Reshaping a nanobody against a DUF3764 family protein

The surface this nanobody covers combines a helical stretch, a neighboring loop and part of a β-sheet, with both oily and polar side chains on offer. It belongs to a DUF3764 family protein from an Ignavibacteriota bacterium. All structures and outcomes here are computed, with each change judged by a modelled interface rather than an experiment.

Target: MITIVFSHGVKDFTEWKKVYDANAEHRAKAGVNVTGLYQSVDDPNMVTIIGNVPSVEDFNNFNSDPELISEMQKAGVTGIPEVKILNKVE

Starting nanobody: DVQLQASGGGSVQAGGSLRLSCVASQNSFRLLTMGWYRQVPGSQRERVALILFGYAEYAGSVEGRFTISRDNAKNSIYLQMNNLKPEDSAVYYCRAERNGAYWGQGTQVTVSS

Structure prediction before any mutation:
Amino acid sequence: MITIVFSHGVKDFTEWKKVYDANAEHRAKAGVNVTGLYQSVDDPNMVTIIGNVPSVEDFNNFNSDPELISEMQKAGVTGIPEVKILNKVE
Amino acid sequence: DVQLQASGGGSVQAGGSLRLSCVASQNSFRLLTMGWYRQVPGSQRERVALILFGYAEYAGSVEGRFTISRDNAKNSIYLQMNNLKPEDSAVYYCRAERNGAYWGQGTQVTVSS
Repeated sequence: MITIVFSHGVKDFTEWKKVYDANAEHRAKAGVNVTGLYQSVDDPNMVTIIGNVPSVEDFNNFNSDPELISEMQKAGVTGIPEVKILNKVE
Repeated sequence: DVQLQASGGGSVQAGGSLRLSCVASQNSFRLLTMGWYRQVPGSQRERVALILFGYAEYAGSVEGRFTISRDNAKNSIYLQMNNLKPEDSAVYYCRAERNGAYWGQGTQVTVSS
């Protein structure tokens, strides 16, 4: 089990959030367990997702799905994400 | 370490197209932020395009004309450059980021008017 911190911009948080919520079962089937969803204090359209996945390989497979990428881009995700892949220590 | 080999440069007339390729030697290729940079003599390297997974980002000067893509099976990224202009002439560098930056050797692109 590893922790992912995944950040990206969106054009409009409210519209993006609708698509994010609609993909909850897709995330669950991939073993993605979101533990928190955050907005930057300086920019509500700068989103950070913190969650757990079974492995780095599972994370890569989830994020390589072209239908997911297309849906996120249509939902207004901007630019490339910033990603941290972490082992929990405590 | 990541070793990067770039190819596909050459000379082309304005309005023409070129496709650059960059092959990475690393098994964890899919975790890398990959990209293309270019440099004209006397200037700093400038970012042309970035890709992570299937998400892409472009410099404004090339958006709509250039397309970055990734082939995970071949550990490669590509830059399709269409409607080339003389100002696109530069040495193009492939870059990878993981725990620091890794650079390929440059490939020269020359666009004549």

Numbering runs sequentially along each chain, not by an antibody scheme. The binder starts out gripping through CDR1 (positions 30 and 31) and CDR2 (50 to 57). Each mutant adds its swaps to the running best, initially the starting nanobody.

1. The predicted outcome of Leu50Lys/Leu52Val/Glu57Pro is a large loss of binding. The original residues lie against target Ile80, Pro81 and Gly79, respectively, and the mutant cannot be placed reliably. A charge, a shorter side chain and a rigid proline could each spoil the fit to this nonpolar loop.

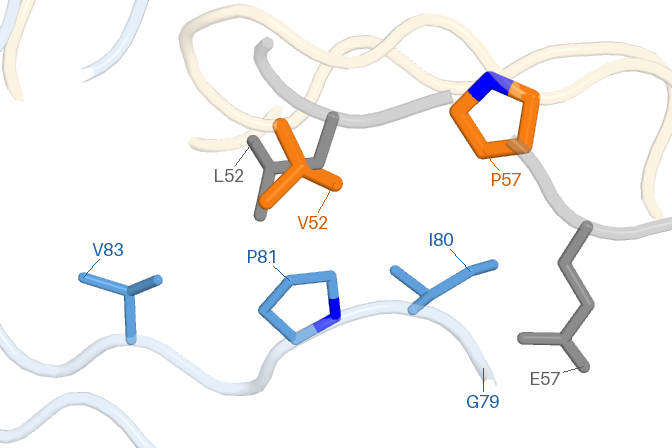
Leu52Val and Glu57Pro by target Gly79, Ile80, Pro81 and Val83, with old side chains gray, new ones orange and target residues blue. Throughout, dashed lines are the polar contacts of just the one model drawn; a bond that most other predictions lack is treated as absent in the text.

2. For Arg30Gln/Gly54Gln, modelled binding falls below the running best. Gln30 still touches target Asn60 but lacks arginine's hydrogen bond to Asn61. Gln54 rests on target Ile69, which glycine only grazed, while binder Tyr55 loses target Met72. The added contact apparently does not repay those losses.

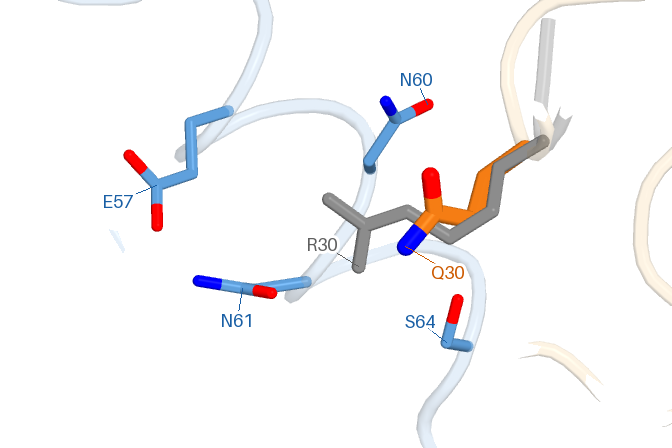
Arg30Gln near target Asn60 and Asn61.

3. If Arg30Val/Tyr55Trp were made, binding would probably improve. Val30 keeps target Asn60, though not the bond to Asn61. Trp55 gives up target Gln73 but retains Ile69, Met72, Val77, Ile80 and Pro81, and hydrogen-bonds to Asn63. An indole suits such a site, offering a broad oily face and one polar NH. Binder Leu52 also reaches target Val83, and the Gly54 backbone bonds to target Asn63 and Ser64. This becomes the running best.

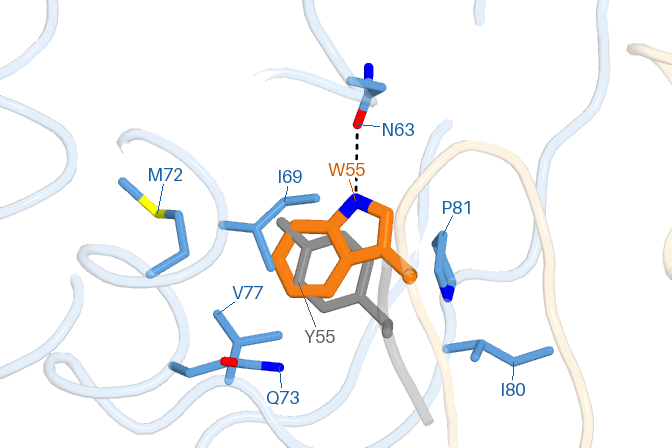
Tyr55Trp among target Asn63, Ile69, Met72, Val77, Ile80 and Pro81.

4. Leu31Ile/Phe53Leu/Glu57Gln: predicted binding deteriorates. Ile31 trades target Val56 for Ile85, and Leu53 keeps Phe59, Asn60 and Asn63 but misses Val83. Gln57 only brushes the target loop, dropping glutamate's hydrogen bond to the Ile80 backbone. The bonds from binder Gly54 to target Ser64 and from Trp55 to Asn63 also go, suggesting a generally looser fit.

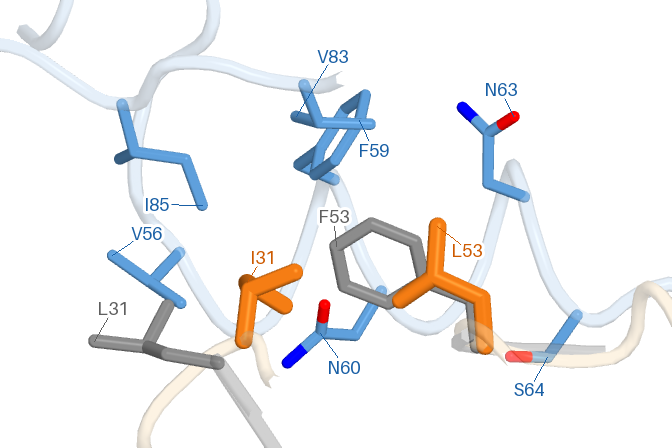
Phe53Leu and Leu31Ile near target Val56, Phe59, Val83 and Ile85.

5. Under Val30Ser/Gly54Ala/Trp55Tyr, binding is expected to be worse. Ser30 hydrogen-bonds to target Asn60, but Tyr55 loses Met72 and the bond to Asn63. Ala54 touches target Ile69 in place of glycine's backbone bonds to Asn63 and Ser64. Even a methyl group may keep this turn from settling against the helix.

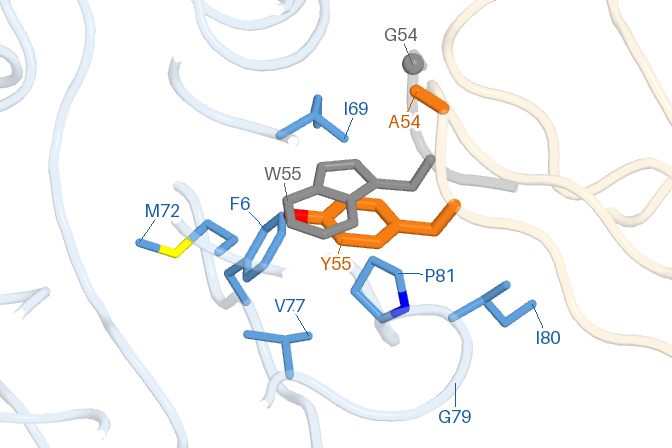
Trp55Tyr and Gly54Ala near target Ile69, Met72, Val77 and Pro81.

6. The computed outcome of Leu52Met/Glu57Asp is a gain in binding. Where Leu52 touched only target Val83, the longer, flexible methionine spans Ile80, Pro81 and Val83. Asp57 stays on target Gly79 but gives up the bond to the Ile80 backbone. The wider nonpolar contact plausibly outweighs that, and both swaps carry forward.

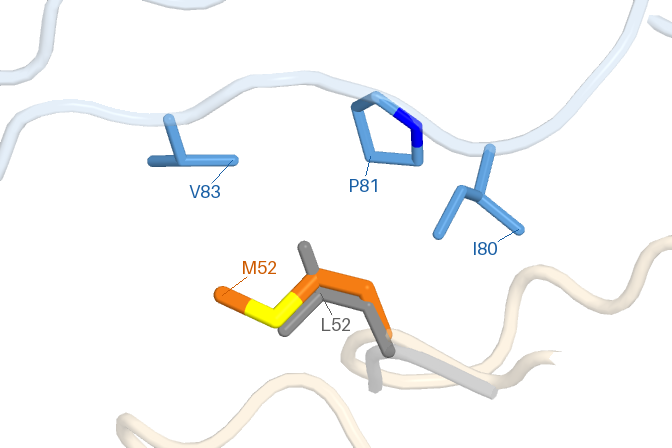
Leu52Met against target Ile80, Pro81 and Val83.

7. For Val30Lys/Leu50Trp/Trp55Val, the prediction is a steep loss relative to the running best. Lys30 bonds to target Asn60 through its backbone but leaves Val56, and Trp50 spreads from Ile80 onto Gly79 and Pro81. Val55 reaches only target Ile69 and Gln73. The binder shifts, pulling its Met52 off target Ile80 and Val83. A big ring at 50 seems no substitute for one at 55.

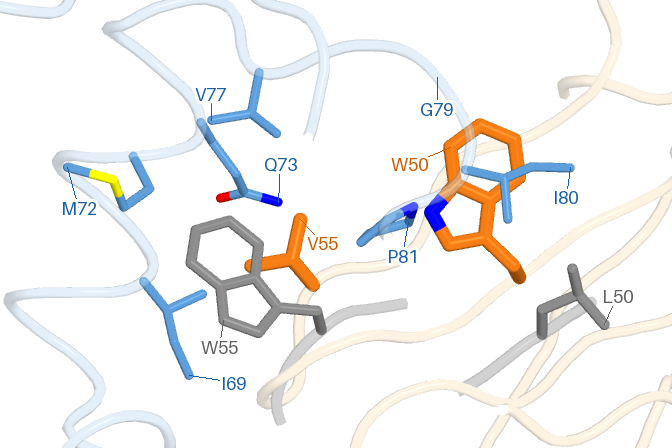
Trp55Val and Leu50Trp near target Ile69, Gln73, Ile80 and Pro81.

8. If Leu31Arg/Asp57Leu were made, binding would probably be badly compromised. Arg31 keeps leucine's partners, target Val56 and Ile85, but brings a charge to that oily pair, which may be costly. Leu57 moves from target Gly79 to Ile80, and binder Gly54 loses its backbone bond to target Asn63.

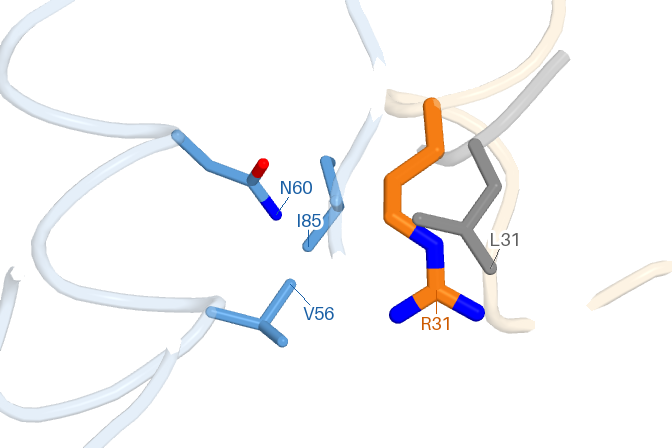
Leu31Arg beside target Val56, Asn60 and Ile85.

9. Phe53Val/Gly54Arg: modelled binding weakens. The short Val53 touches target Asn63 and Ser64, abandoning Phe59, Asn60 and Val83. Arg54 leans on target Ser64 without glycine's backbone bonds, and binder Met52 exchanges target Ile80 for Phe6. Both nonpolar cover and close backbone approach appear to suffer.

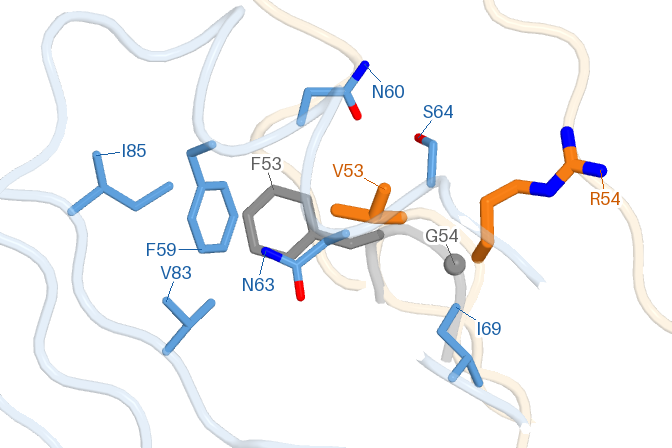
Phe53Val and Gly54Arg near target Phe59, Asn63, Ser64 and Val83.

10. Under Leu31Tyr/Ala56Asp, predicted binding is much worse, and no dependable complex emerges. Leu31 had fitted against target Val56 and Ile85, while binder Ala56 skimmed target Gly79 and Ile80. Both swaps add bulk and polarity beside nonpolar surface, a possible cause.

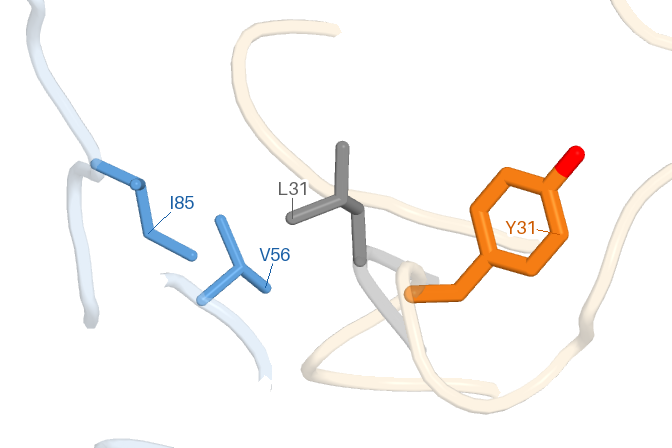
Leu31Tyr by target Val56 and Ile85.

11. The expected outcome of Gly54His/Trp55Lys/Asp57Ala is a large loss of binding. The mutant has no trustworthy placement to inspect. It replaces the glycine bonded to target Asn63 and Ser64 and the aspartate on Gly79, and it offers a charged lysine to the oily hollow that tryptophan filled, probably a poor match.

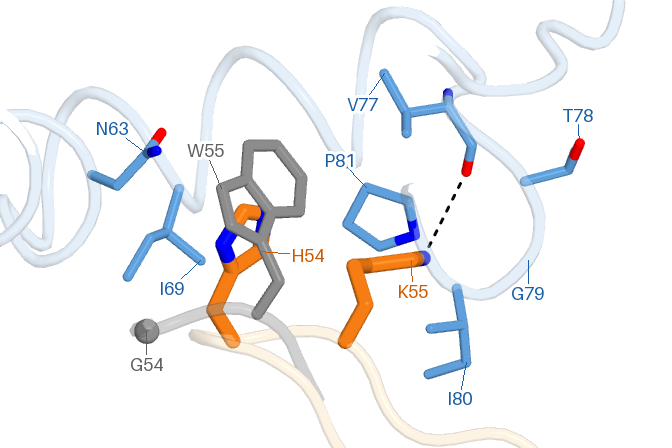
Trp55Lys and Gly54His near target Asn63, Ile69, Val77 and Pro81.

12. For Leu31Phe/Asp57Thr, computed binding drops below the running best. Phe31 retains target Val56 and Ile85, and Thr57 adds Ile80 to the existing Gly79 contact. The contacts do not explain this decline.

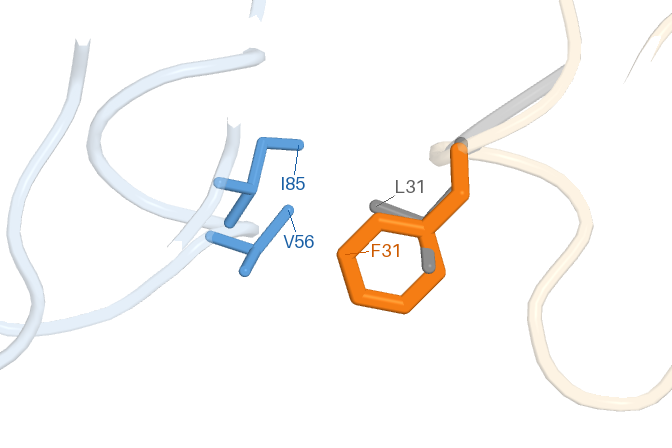
Leu31Phe against target Val56 and Ile85.

13. If Val30Lys/Met52Val/Asp57Leu were made, binding would probably fall sharply. Lys30 has no lasting hold where valine touched target Val56 and Asn60. Val52 keeps target Ile80 and Pro81 but falls short of Val83, and Leu57 leaves Gly79 to graze Ile80. The grip seems to thin in both binder loops.

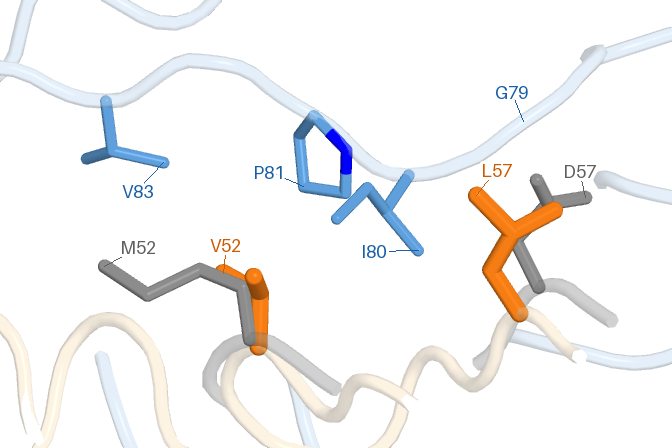
Met52Val and Asp57Leu along target Gly79, Ile80, Pro81 and Val83.

14. Leu31Met/Phe53Tyr: predicted binding deteriorates severely. Met31 only skims target Val56 and Ile85, which leucine held. Tyr53 gains a hydrogen bond to target Asn60 but loses Val83, and binder Gly54 loses its bond to target Asn63. The new hydroxyl may draw the ring away from its nonpolar seat.

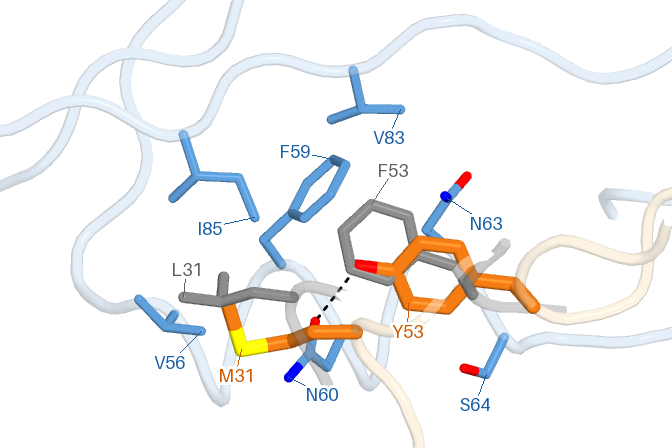
Phe53Tyr and Leu31Met near target Val56, Phe59, Asn60 and Ile85.

15. Under Ala56Pro/Asp57Lys, modelled binding is much worse. Pro56 loses alanine's faint touch on the target loop, Lys57 moves from target Gly79 to Ile80, and binder Trp55 lets go of that isoleucine. Proline may distort the backbone next to the tryptophan, though the charge reversal could also matter.

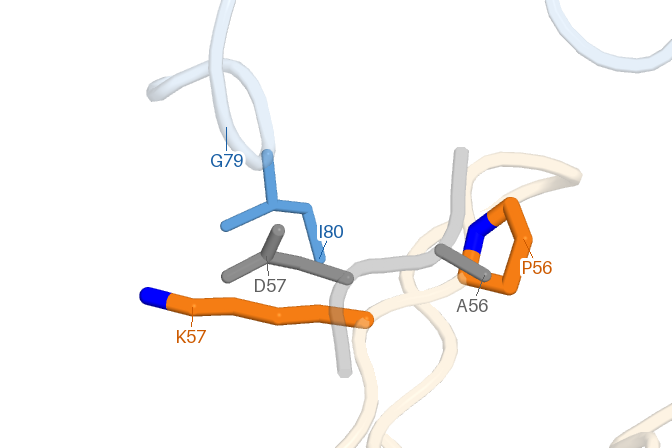
Asp57Lys and Ala56Pro beside target Gly79 and Ile80.

16. The predicted outcome of Leu31Val/Ala56Tyr is a heavy loss of binding. The shorter Val31 keeps target Ile85 but not Val56. Tyr56 reaches target Gln73, away from the loop alanine skimmed, and binder Trp55 loses its bond to target Asn63, perhaps nudged by its bulky neighbor.

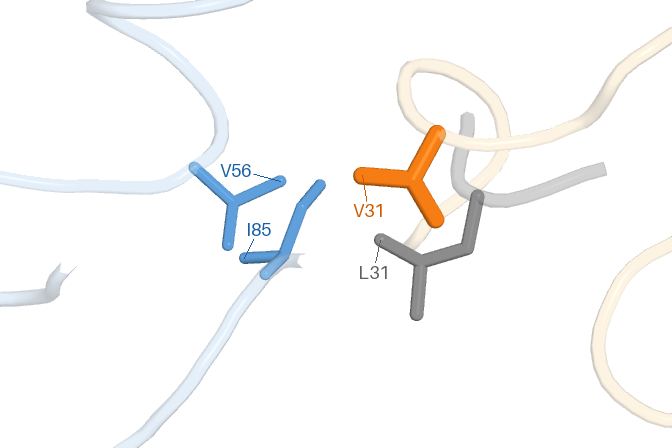
Leu31Val by target Val56 and Ile85.

17. For Ser28Asn/Ile51Lys/Phe53Met, the computed result is a gain over the running best. Position 28 makes no lasting contact either way, and 51 still just brushes target Ile80. Met53 holds target Phe59, Asn60 and Asn63 while releasing Val83. Binder Met52 and Trp55 now both reach target Phe6, so a more pliable side chain at 53 may let them settle deeper. No swap is tested alone, and all three carry forward.

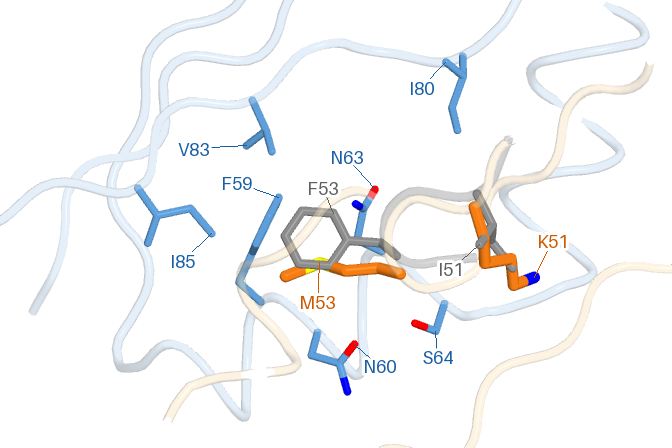
Phe53Met and Ile51Lys near target Phe59, Asn60, Asn63 and Ile80.

18. If Gly54Tyr/Arg98Lys were made, binding would probably be greatly compromised. The mutant finds no reliable docking position. Arg98, in the binder's CDR3, had only grazed target Ile85, so the likelier cause is a large ring where glycine bonded closely to target Asn63 and Ser64.

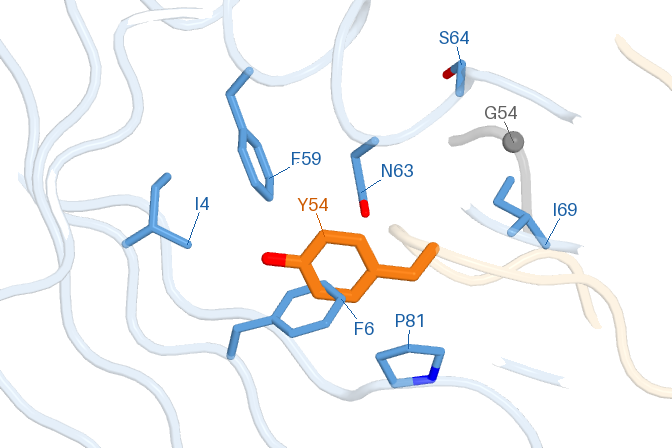
Gly54Tyr, laid onto the earlier design's pose, near target Phe59, Asn63, Ser64 and Ile69.

The overall best is mutant 17, with a confidently modelled interface and far better predicted binding than the start. It carries Ser28Asn/Arg30Val/Ile51Lys/Leu52Met/Phe53Met/Tyr55Trp/Glu57Asp.

Final nanobody: DVQLQASGGGSVQAGGSLRLSCVASQNNFVLLTMGWYRQVPGSQRERVALKMMGWADYAGSVEGRFTISRDNAKNSIYLQMNNLKPEDSAVYYCRAERNGAYWGQGTQVTVSS

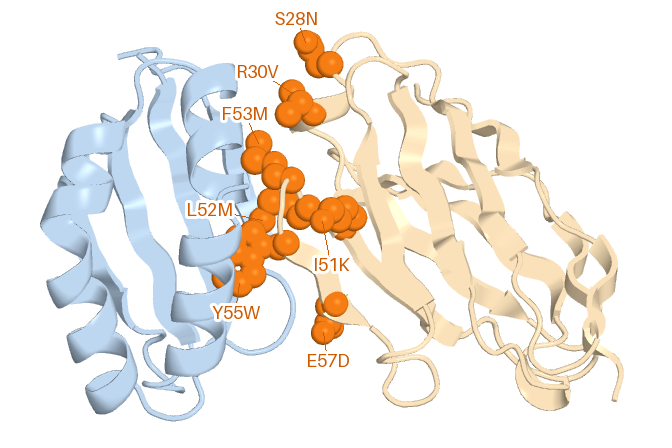
The final complex, with the target pale blue, the binder pale orange and side chains that differ from the start as orange spheres.

So what does this target want? Swaps always came in groups, so single-position preferences are inferences, but the predictions favor an interface led by CDR2. Tryptophan at binder position 55 fills the hollow formed by target Phe6, Ile69, Met72, Val77, Ile80 and Pro81 and bonds to Asn63. Methionine at 52 reaches across target Phe6, Ile80, Pro81 and Val83, and another at 53 covers Phe59, Asn60 and Asn63. Glycine at 54 lets the backbone bond to target Asn63 and Ser64.

Around that core, the predictions favor binder Leu31 on target Val56 and Ile85, Val30 on Asn60, Leu50 on Ile80, a small alanine at binder position 56 and a short acidic residue at 57 beside target Gly79. They disfavor any side chain tried at 54, any replacement tried for Leu31, shrinking 52, 53 or 55 to valine, proline at 56 or 57, and charges aimed at the oily patches.